Side-chain swaps in a minibinder against thioredoxin

Target, human or microbial origin aside, thioredoxin: MTLVHITKENFEQEVLKSDIPVIIDFWAEWCGPCRMMGPVFEDLSKEYTGKLKFAKLDTESEPELAGEFQIRGIPSLSIISKTEEVNRLVGFMPKEALKSRIDETLEKIKKK

Starting binder, 74 residues: SEINRELRRVVRELEAALAGSPDRDALVVETIPAEDDDGEDEVVMYAHRPLRDPEVIRLMYRVFELLLERDRAR

Predicted complex (target, then binder):
């Protein structure tokens, strides 16, 4: 399982109770940068099986949940470990740039 | 490289178009310059709401094309 669709119904189980860190892509259909990021995010997810759970949250379908993260501009990626947001990446990034930022974050989590 | 030069040119064009556009507050474009002169600038783009200005939209997608092309050339 490489991509999870987050809703208010599964947020606790898929994010808060996850045994590994979770990266959530906050997006919307109207958002050009988000639509360009989607394939990048999906492709990259395959390199992190068992290490990082890749999830997507549609801010139009889940405005209340997106509001809890105080999402203002999209795409935004939130990396969550043990119920805590440990990093946030804002804006479109191509694959290698995104991978670099994710790996930095995962190193920080390991050092804690 | 030619991709990096073209990217810088198109980003400047997008910034100019945004300055005169109703989309000025809808799209954020930020450039983080490379540490050395020959490096690749990082370009960050995100949106607060749907864009309306066709010229801004065209330039935004041109920036995406260049970023993806640069990434594939690695």
């Amino acid at each position: 399982m490489t991509l999870v669709h987050i809703t208010k119904e599964n947020f606790e189980q898929e994010v808060l109770k996850s045994d590994i860190p979770v990266i959530i892509d906050f997006w919307a259909e109207w958002c050009g940068p988000c639509r360009m990021m989607g394939p990048v995010f999906e492709d990259l997810s395959k390199e992190y099986t068992g290490k990082l759970k890749f999830a997507k949250l549609d801010t139009e379908s889940e405005p209340e949940l997106a509001g809890e993260f105080q999402i203002r501009g999209i795409p935004s990626l939130s990396i969550i470990s043990k119920t805590e947001e440990v990093n946030r990446l804002v804006g479109f990034m191509p694959k290698e740039a995104l991978k670099s930022r994710i790996d930095e974050t995962l190193e920080k989590i390991k050092k804690k | 490289s030619e991709i990096n030069r073209e990217l810088r040119r198109v980003v400047r064009e997008l910034e100019a178009a945004l300055a005169g556009s109703p989309d000025r507050d809808a799209l954020v474009v930020e450039t983080i310059p490379a540490e050395d002169d020959d490096g690749e600038d990082e370009v960050v783009m995100y949106a607060h709401r749907p864009l309306r200005d066709p010229e801004v939209i065209r330039l935004m997608y041109r920036v995406f094309e260049l970023l993806l092309e640069r990434d594939r050339a690695r």

The site on thioredoxin comprised W30 and C31, the helical residues G32, P33, R35 and M36, the loop from R72 to P75, the stretch V90, G91, F92 and P94, and a further helix carrying K95, E96, A97 and R101. The binder met it with its second strand, the following loop and its second helix. All structures and effects on binding described here were computed, not measured.

1. A47L+P50S. In the starting binder, the first lead, A47 in the second strand made a backbone-to-backbone hydrogen bond with target I74, and P50 in the following loop rested against target W30. The pair was predicted to be advantageous, and this mutant became the current lead. L47 kept the hydrogen bond and added packing against target W30, C31 and P33, while S50 still touched W30. Leucine probably covered a nonpolar patch beyond the reach of alanine, although this mutant alone could not divide the credit between the swaps.

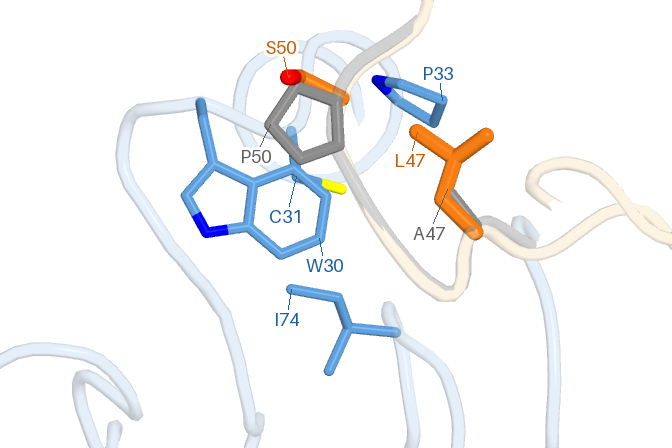
A47L+P50S beside target W30, C31, P33 and I74, with old side chains in gray, new ones in orange and target residues in blue. Only one of the repeated predictions is pictured each time, with dashes for its possible hydrogen bonds; some don't hold up in repeat predictions, and the text doesn't count them.

2. D71E. Binder D71, in the second helix, lay against target P94 and E96 and hydrogen-bonded to the backbone of K95, E96 and A97. Lengthening it was predicted to be harmful, and the swap was dropped. E71 kept the packing and the bonds to K95 and E96 but lost the one to A97. Backbone NH groups at the start of a helix are good partners for a carboxylate, and the extra methylene probably left this one less well placed among them.

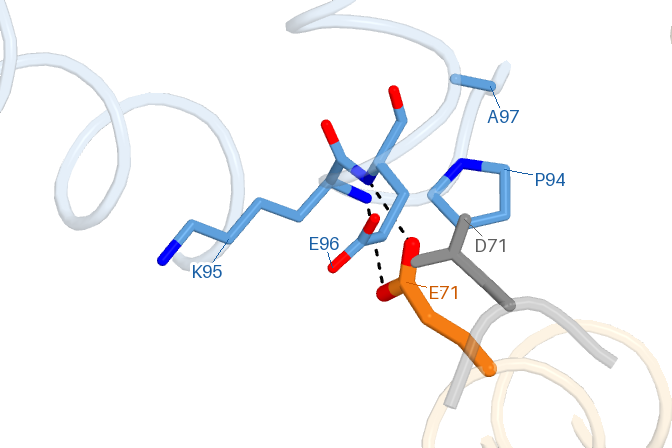
D71E with target P94, K95, E96 and A97.

3. L47A+F64W. Binder L47 covered target W30, C31 and P33 and bonded to the I74 backbone, while F64 in the second helix sat against target P33, M36 and F92. This combination was predicted to be severely damaging and was not kept. The mutant could not be placed reliably on the target. Alanine presumably gave up the leucine's packing, but the starting binder had docked with A47, so crowding by the large indole may have contributed as well.

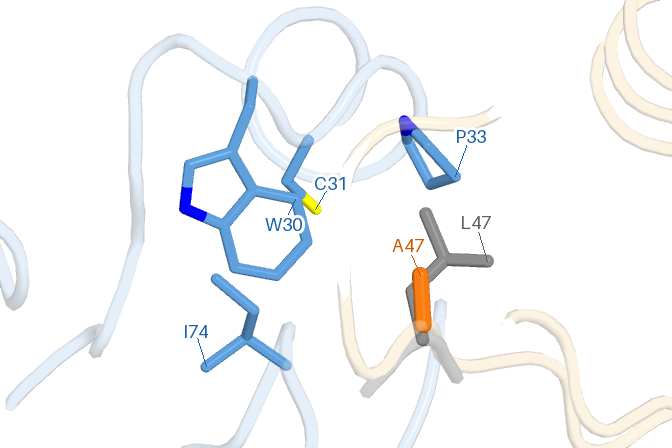
L47A with target W30, C31, P33 and I74.

4. Y46V. Y46, in the binder's second strand, packed against target G73 and V90. Valine here was predicted to be damaging, so the lead retained tyrosine. V46 still touched both residues and also reached target I74, meaning that the list of contacts did not explain the loss. A small branched side chain may simply have covered this surface less fully than a broad ring.

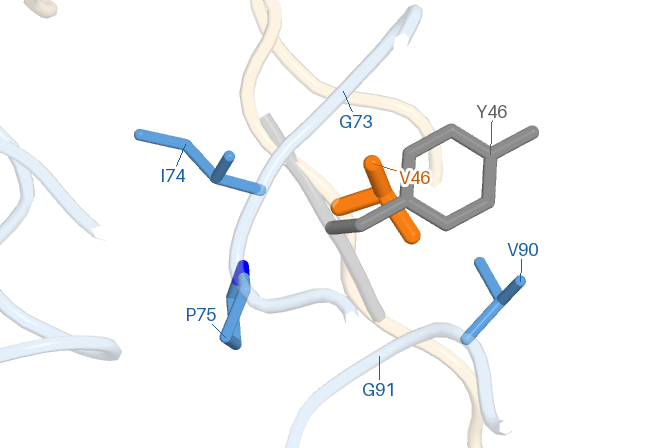
Y46V with target G73, I74, P75, V90 and G91.

5. Y46F+F64R. Binder Y46 lay over target G73 and V90, and F64 over target P33, M36 and F92. Together the swaps were predicted to be very harmful, and both were discarded. No dependable model of the complex emerged. Placing a charged arginine among nonpolar side chains seemed the likelier cause, but the loss of the tyrosine hydroxyl was not examined separately.

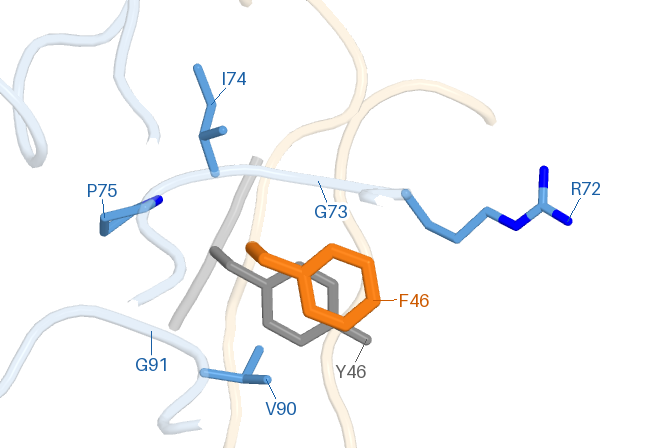
Y46F with target R72, G73, I74, P75, V90 and G91.

6. D71N. The side chain of binder D71 engaged the backbone of target K95, E96 and A97, next to P94. Although nearly identical in size, the amide was predicted to be highly damaging, and the current lead stood. The binding position became uncertain. Asparagine lacks the negative charge and replaces an accepting oxygen with a donor group, which probably suited the positive end of the target helix poorly. Glutamate, which kept the charge, had cost less.

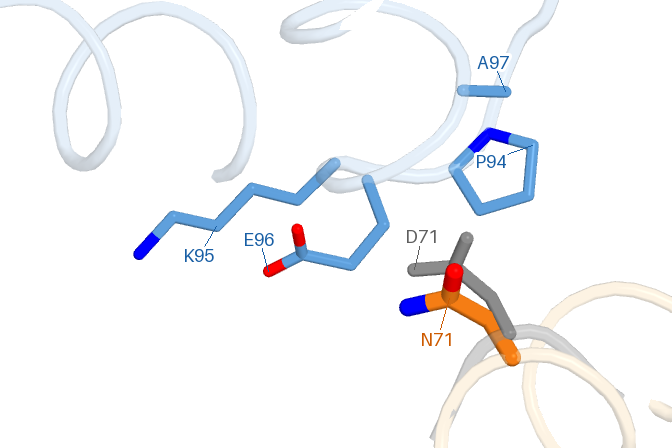
D71N with target P94, K95, E96 and A97.

7. L47G. Binder L47 contacted target W30, C31 and P33 through its side chain and I74 through its backbone. Removing the side chain was predicted to be harmful, and leucine stayed. G47 preserved the backbone bond but none of the packing. Elsewhere, binder Y61 gained a hydrogen bond to target R35 and binder F64 touched target G32, without making up the difference. This single swap supported a role for the leucine side chain, though glycine may also have loosened the strand.

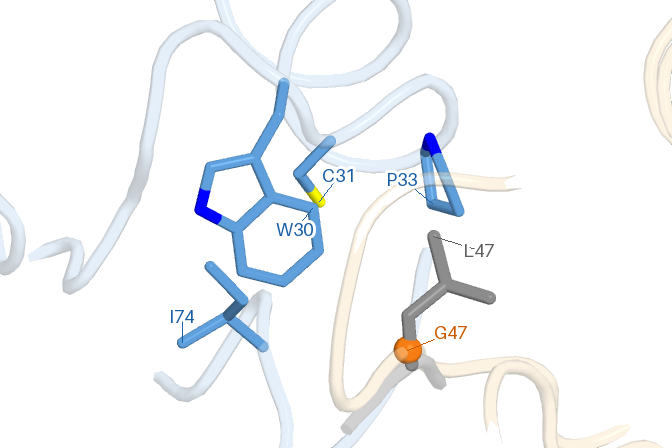
L47G with target W30, C31, P33 and I74.

8. Y46F+M60R. Binder Y46 rested on target G73 and V90, and M60, in the second helix, on target P33. The double mutant was predicted to be strongly damaging and was set aside. It had no well-defined position on thioredoxin. A long, charged side chain may have been unwelcome beside the proline ring. However, Y46F was shared with mutant 5, so the missing hydroxyl could have contributed to both results.

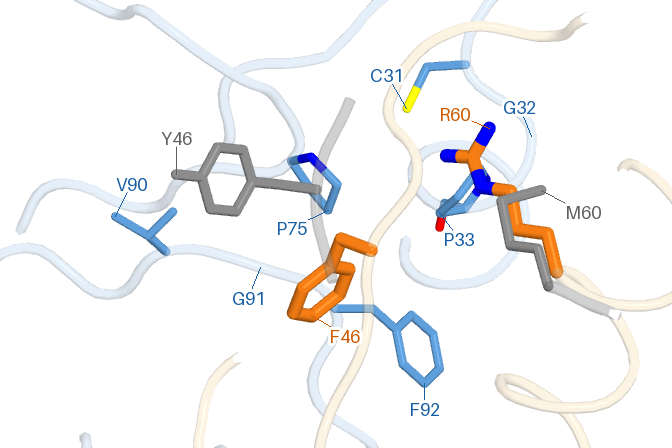
Y46F+M60R, superimposed on the earlier design's pose, with target C31, G32, P33, P75, V90, G91 and F92.

9. L68Y+R74Q. Binder L68, in the second helix, packed against target F92, while the binder's last residue, R74, only grazed target E96 and A97. These swaps were predicted to be tolerated, with no clear change, and the lead was left as it was. Y68 packed against target M36, F92 and P94 and hydrogen-bonded to the M36 backbone, whereas Q74 made no persistent contact. There appeared to be room for a ring at 68, but the added contacts brought no net benefit in this pairing.

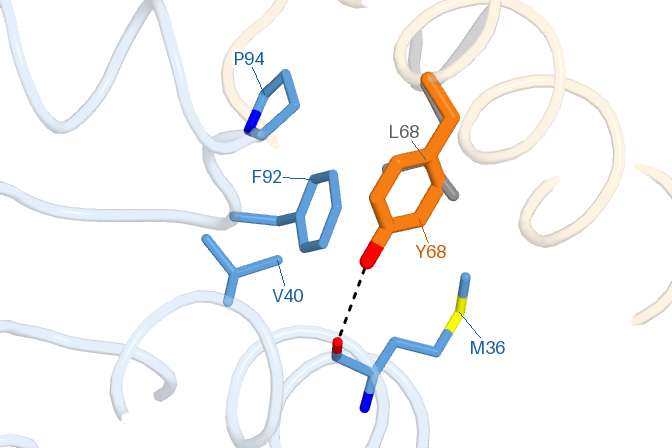
L68Y with target M36, V40, F92 and P94.

10. M45K. M45, in the binder's second strand, formed a backbone-to-backbone hydrogen bond with target F92. Lysine was predicted to be extremely harmful and was not adopted. The complex could no longer be modelled with confidence. Lysine can make the same backbone bond, so that contact did not account for the result. The methionine may have supported the binder's own fold, or a charge may have been costly so close to the nonpolar interface.

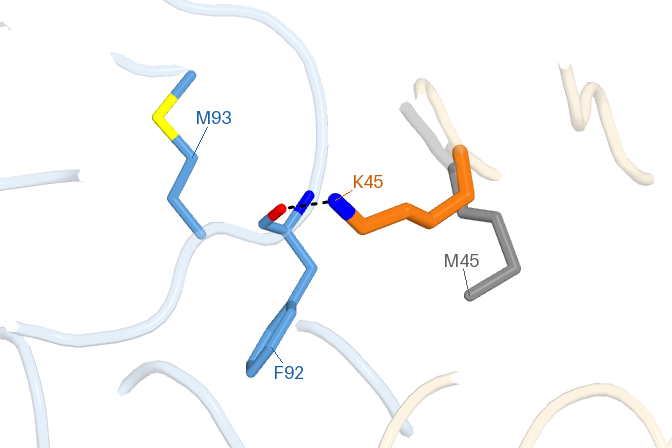
M45K with target F92 and M93.

11. H48D. Binder H48, in the loop just after the second strand, hydrogen-bonded to the backbone of target R72. The swap was predicted to be damaging, and histidine was retained. D48 lost the bond and only brushed target W30, R72 and G73. An acid near an arginine might look attractive, but no salt bridge formed. The shorter aspartate, which cannot donate a hydrogen bond when ionized, was probably a poor partner for this piece of backbone.

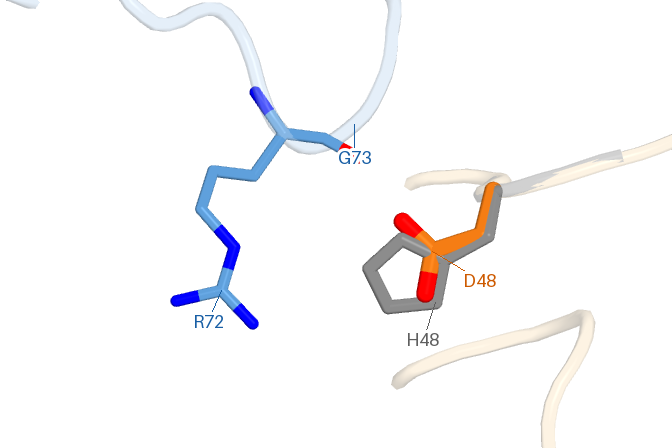
H48D with target R72 and G73.

12. S50Y+L67K. Binder S50 touched target W30, and L67 in the second helix made only glancing contact with target F92 and P94. The prediction was that the pair would be very damaging, and neither swap was carried forward. Y50 and K67 made much the same contacts as their predecessors. Elsewhere, binder E42 lost its salt bridge with target R101, and binder M45 its backbone bond with target F92. Added bulk or charge may have displaced the strand, but the responsible swap could not be identified.

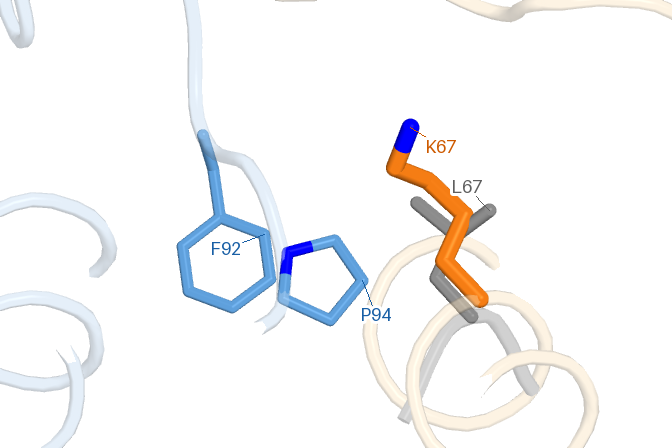
L67K with target F92 and P94.

13. M60W. Binder M60 leaned on the ring of target P33. Tryptophan in its place was predicted to be severely harmful, leaving the current lead unchanged. No convincing bound arrangement was found. The rigid indole was probably too large for the space where the binder helix passed over P33.

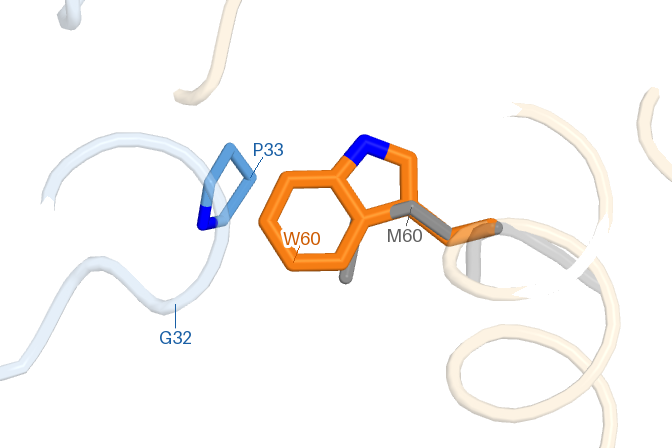
M60W, superimposed on the earlier design's pose, with target G32 and P33.

14. M60Q. The methionine replaced here was again the one packed against target P33. Glutamine was predicted to be harmless but no clear improvement, so M60 remained. Q60 made only faint contact with P33, while binder L68 gained packing against target P94. Together with mutant 13, this suggested that a slim, flexible shape mattered more at position 60 than close nonpolar contact.

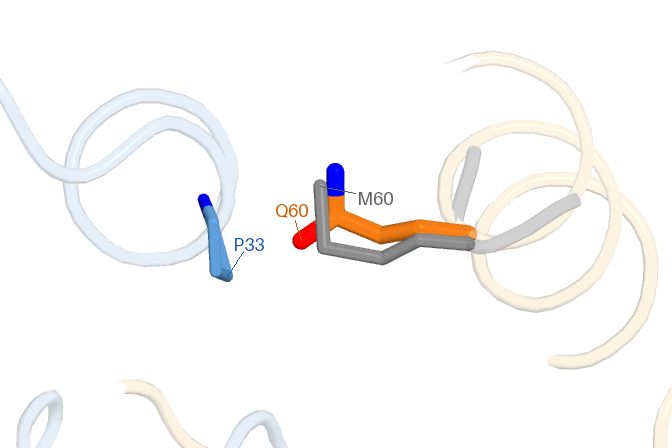
M60Q with target P33.

15. F64Y. Binder F64 occupied the surface formed by target P33, M36 and F92. An added hydroxyl was predicted to be tolerated, with essentially no effect, and the lead did not change. Y64 packed against the same residues. The ring presumably sat much as before, its hydroxyl neither clashing nor finding a useful partner.

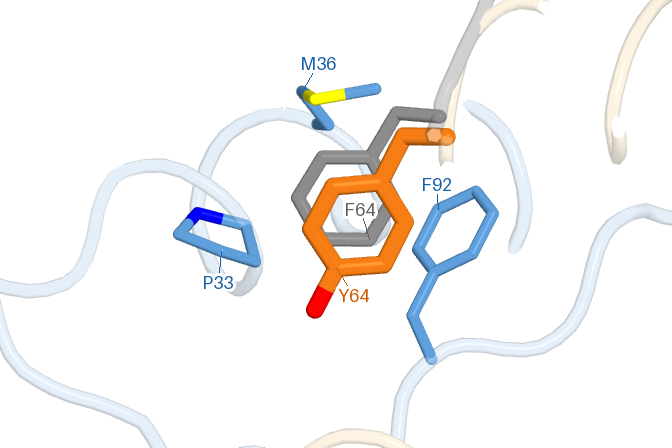
F64Y with target P33, M36 and F92.

16. D71W. Binder D71 packed beside target P94 and E96 and bonded to the backbone from K95 to A97. This mutant was predicted to be highly damaging and was abandoned. Its placement on the target was unresolved. Tryptophan could not have accepted the aspartate's hydrogen bonds and was much bulkier, in keeping with the need for a short acid suggested by mutants 2 and 6.

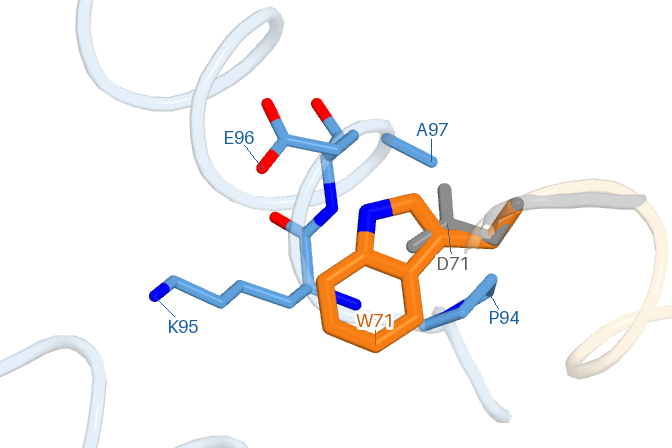
D71W, superimposed on the earlier design's pose, with target P94, K95, E96 and A97.

17. F64M. The phenyl ring of binder F64 contacted target P33, M36 and F92. Exchanging it for methionine was predicted to be strongly advantageous, and this mutant became the current lead. M64 touched the same residues, and binder L68 now also packed against target P94. That extra contact had appeared in mutant 14 without benefit, so it was unlikely to be the whole explanation. A flexible nonpolar chain may have fitted this surface more closely than the rigid ring of phenylalanine or tyrosine.

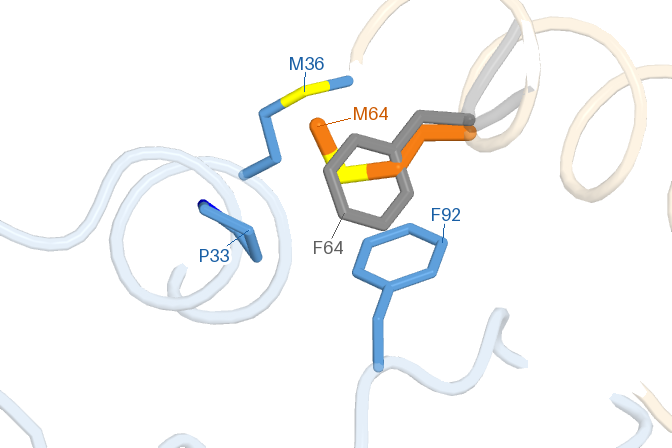
F64M with target P33, M36 and F92.

The best design overall was mutant 17, which carried A47L+P50S+F64M. Its interface was modelled with confidence, and it was predicted to bind far better than the starting binder.

Final binder: SEINRELRRVVRELEAALAGSPDRDALVVETIPAEDDDGEDEVVMYLHRSLRDPEVIRLMYRVMELLLERDRAR

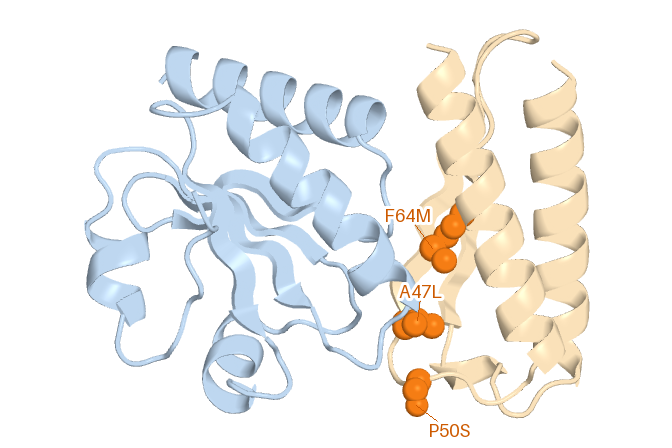
The final complex, with thioredoxin in pale blue, the binder in pale orange and the side chains that differ from the start as orange spheres.

Against this target, the predictions favored a binder strand held by backbone bonds from M45 to target F92 and from L47 to target I74, with a salt bridge from binder E42 to target R101. Along that strand and its loop, they favored methionine over lysine at 45, tyrosine over valine at 46, leucine at 47 to cover target W30, C31 and P33, and histidine at 48 to bond to the target R72 backbone. On the binder helix, they favored flexible, nonpolar methionine at 64 against target P33, M36 and F92, flanked by leucines at 67 and 68. Position 60 suited a slim, uncharged side chain, and 71 a short acid facing the backbone of target K95 to A97.

The predictions argued against tryptophan at binder position 60, lysine at 45, glycine at 47, aspartate at 48, and lengthening or neutralizing D71. Phenylalanine at 46, tyrosine at 50, arginine at 60 or 64, tryptophan at 64 and lysine at 67 appeared only in double mutants predicted to be damaging, and so remained individually suspect but unproven.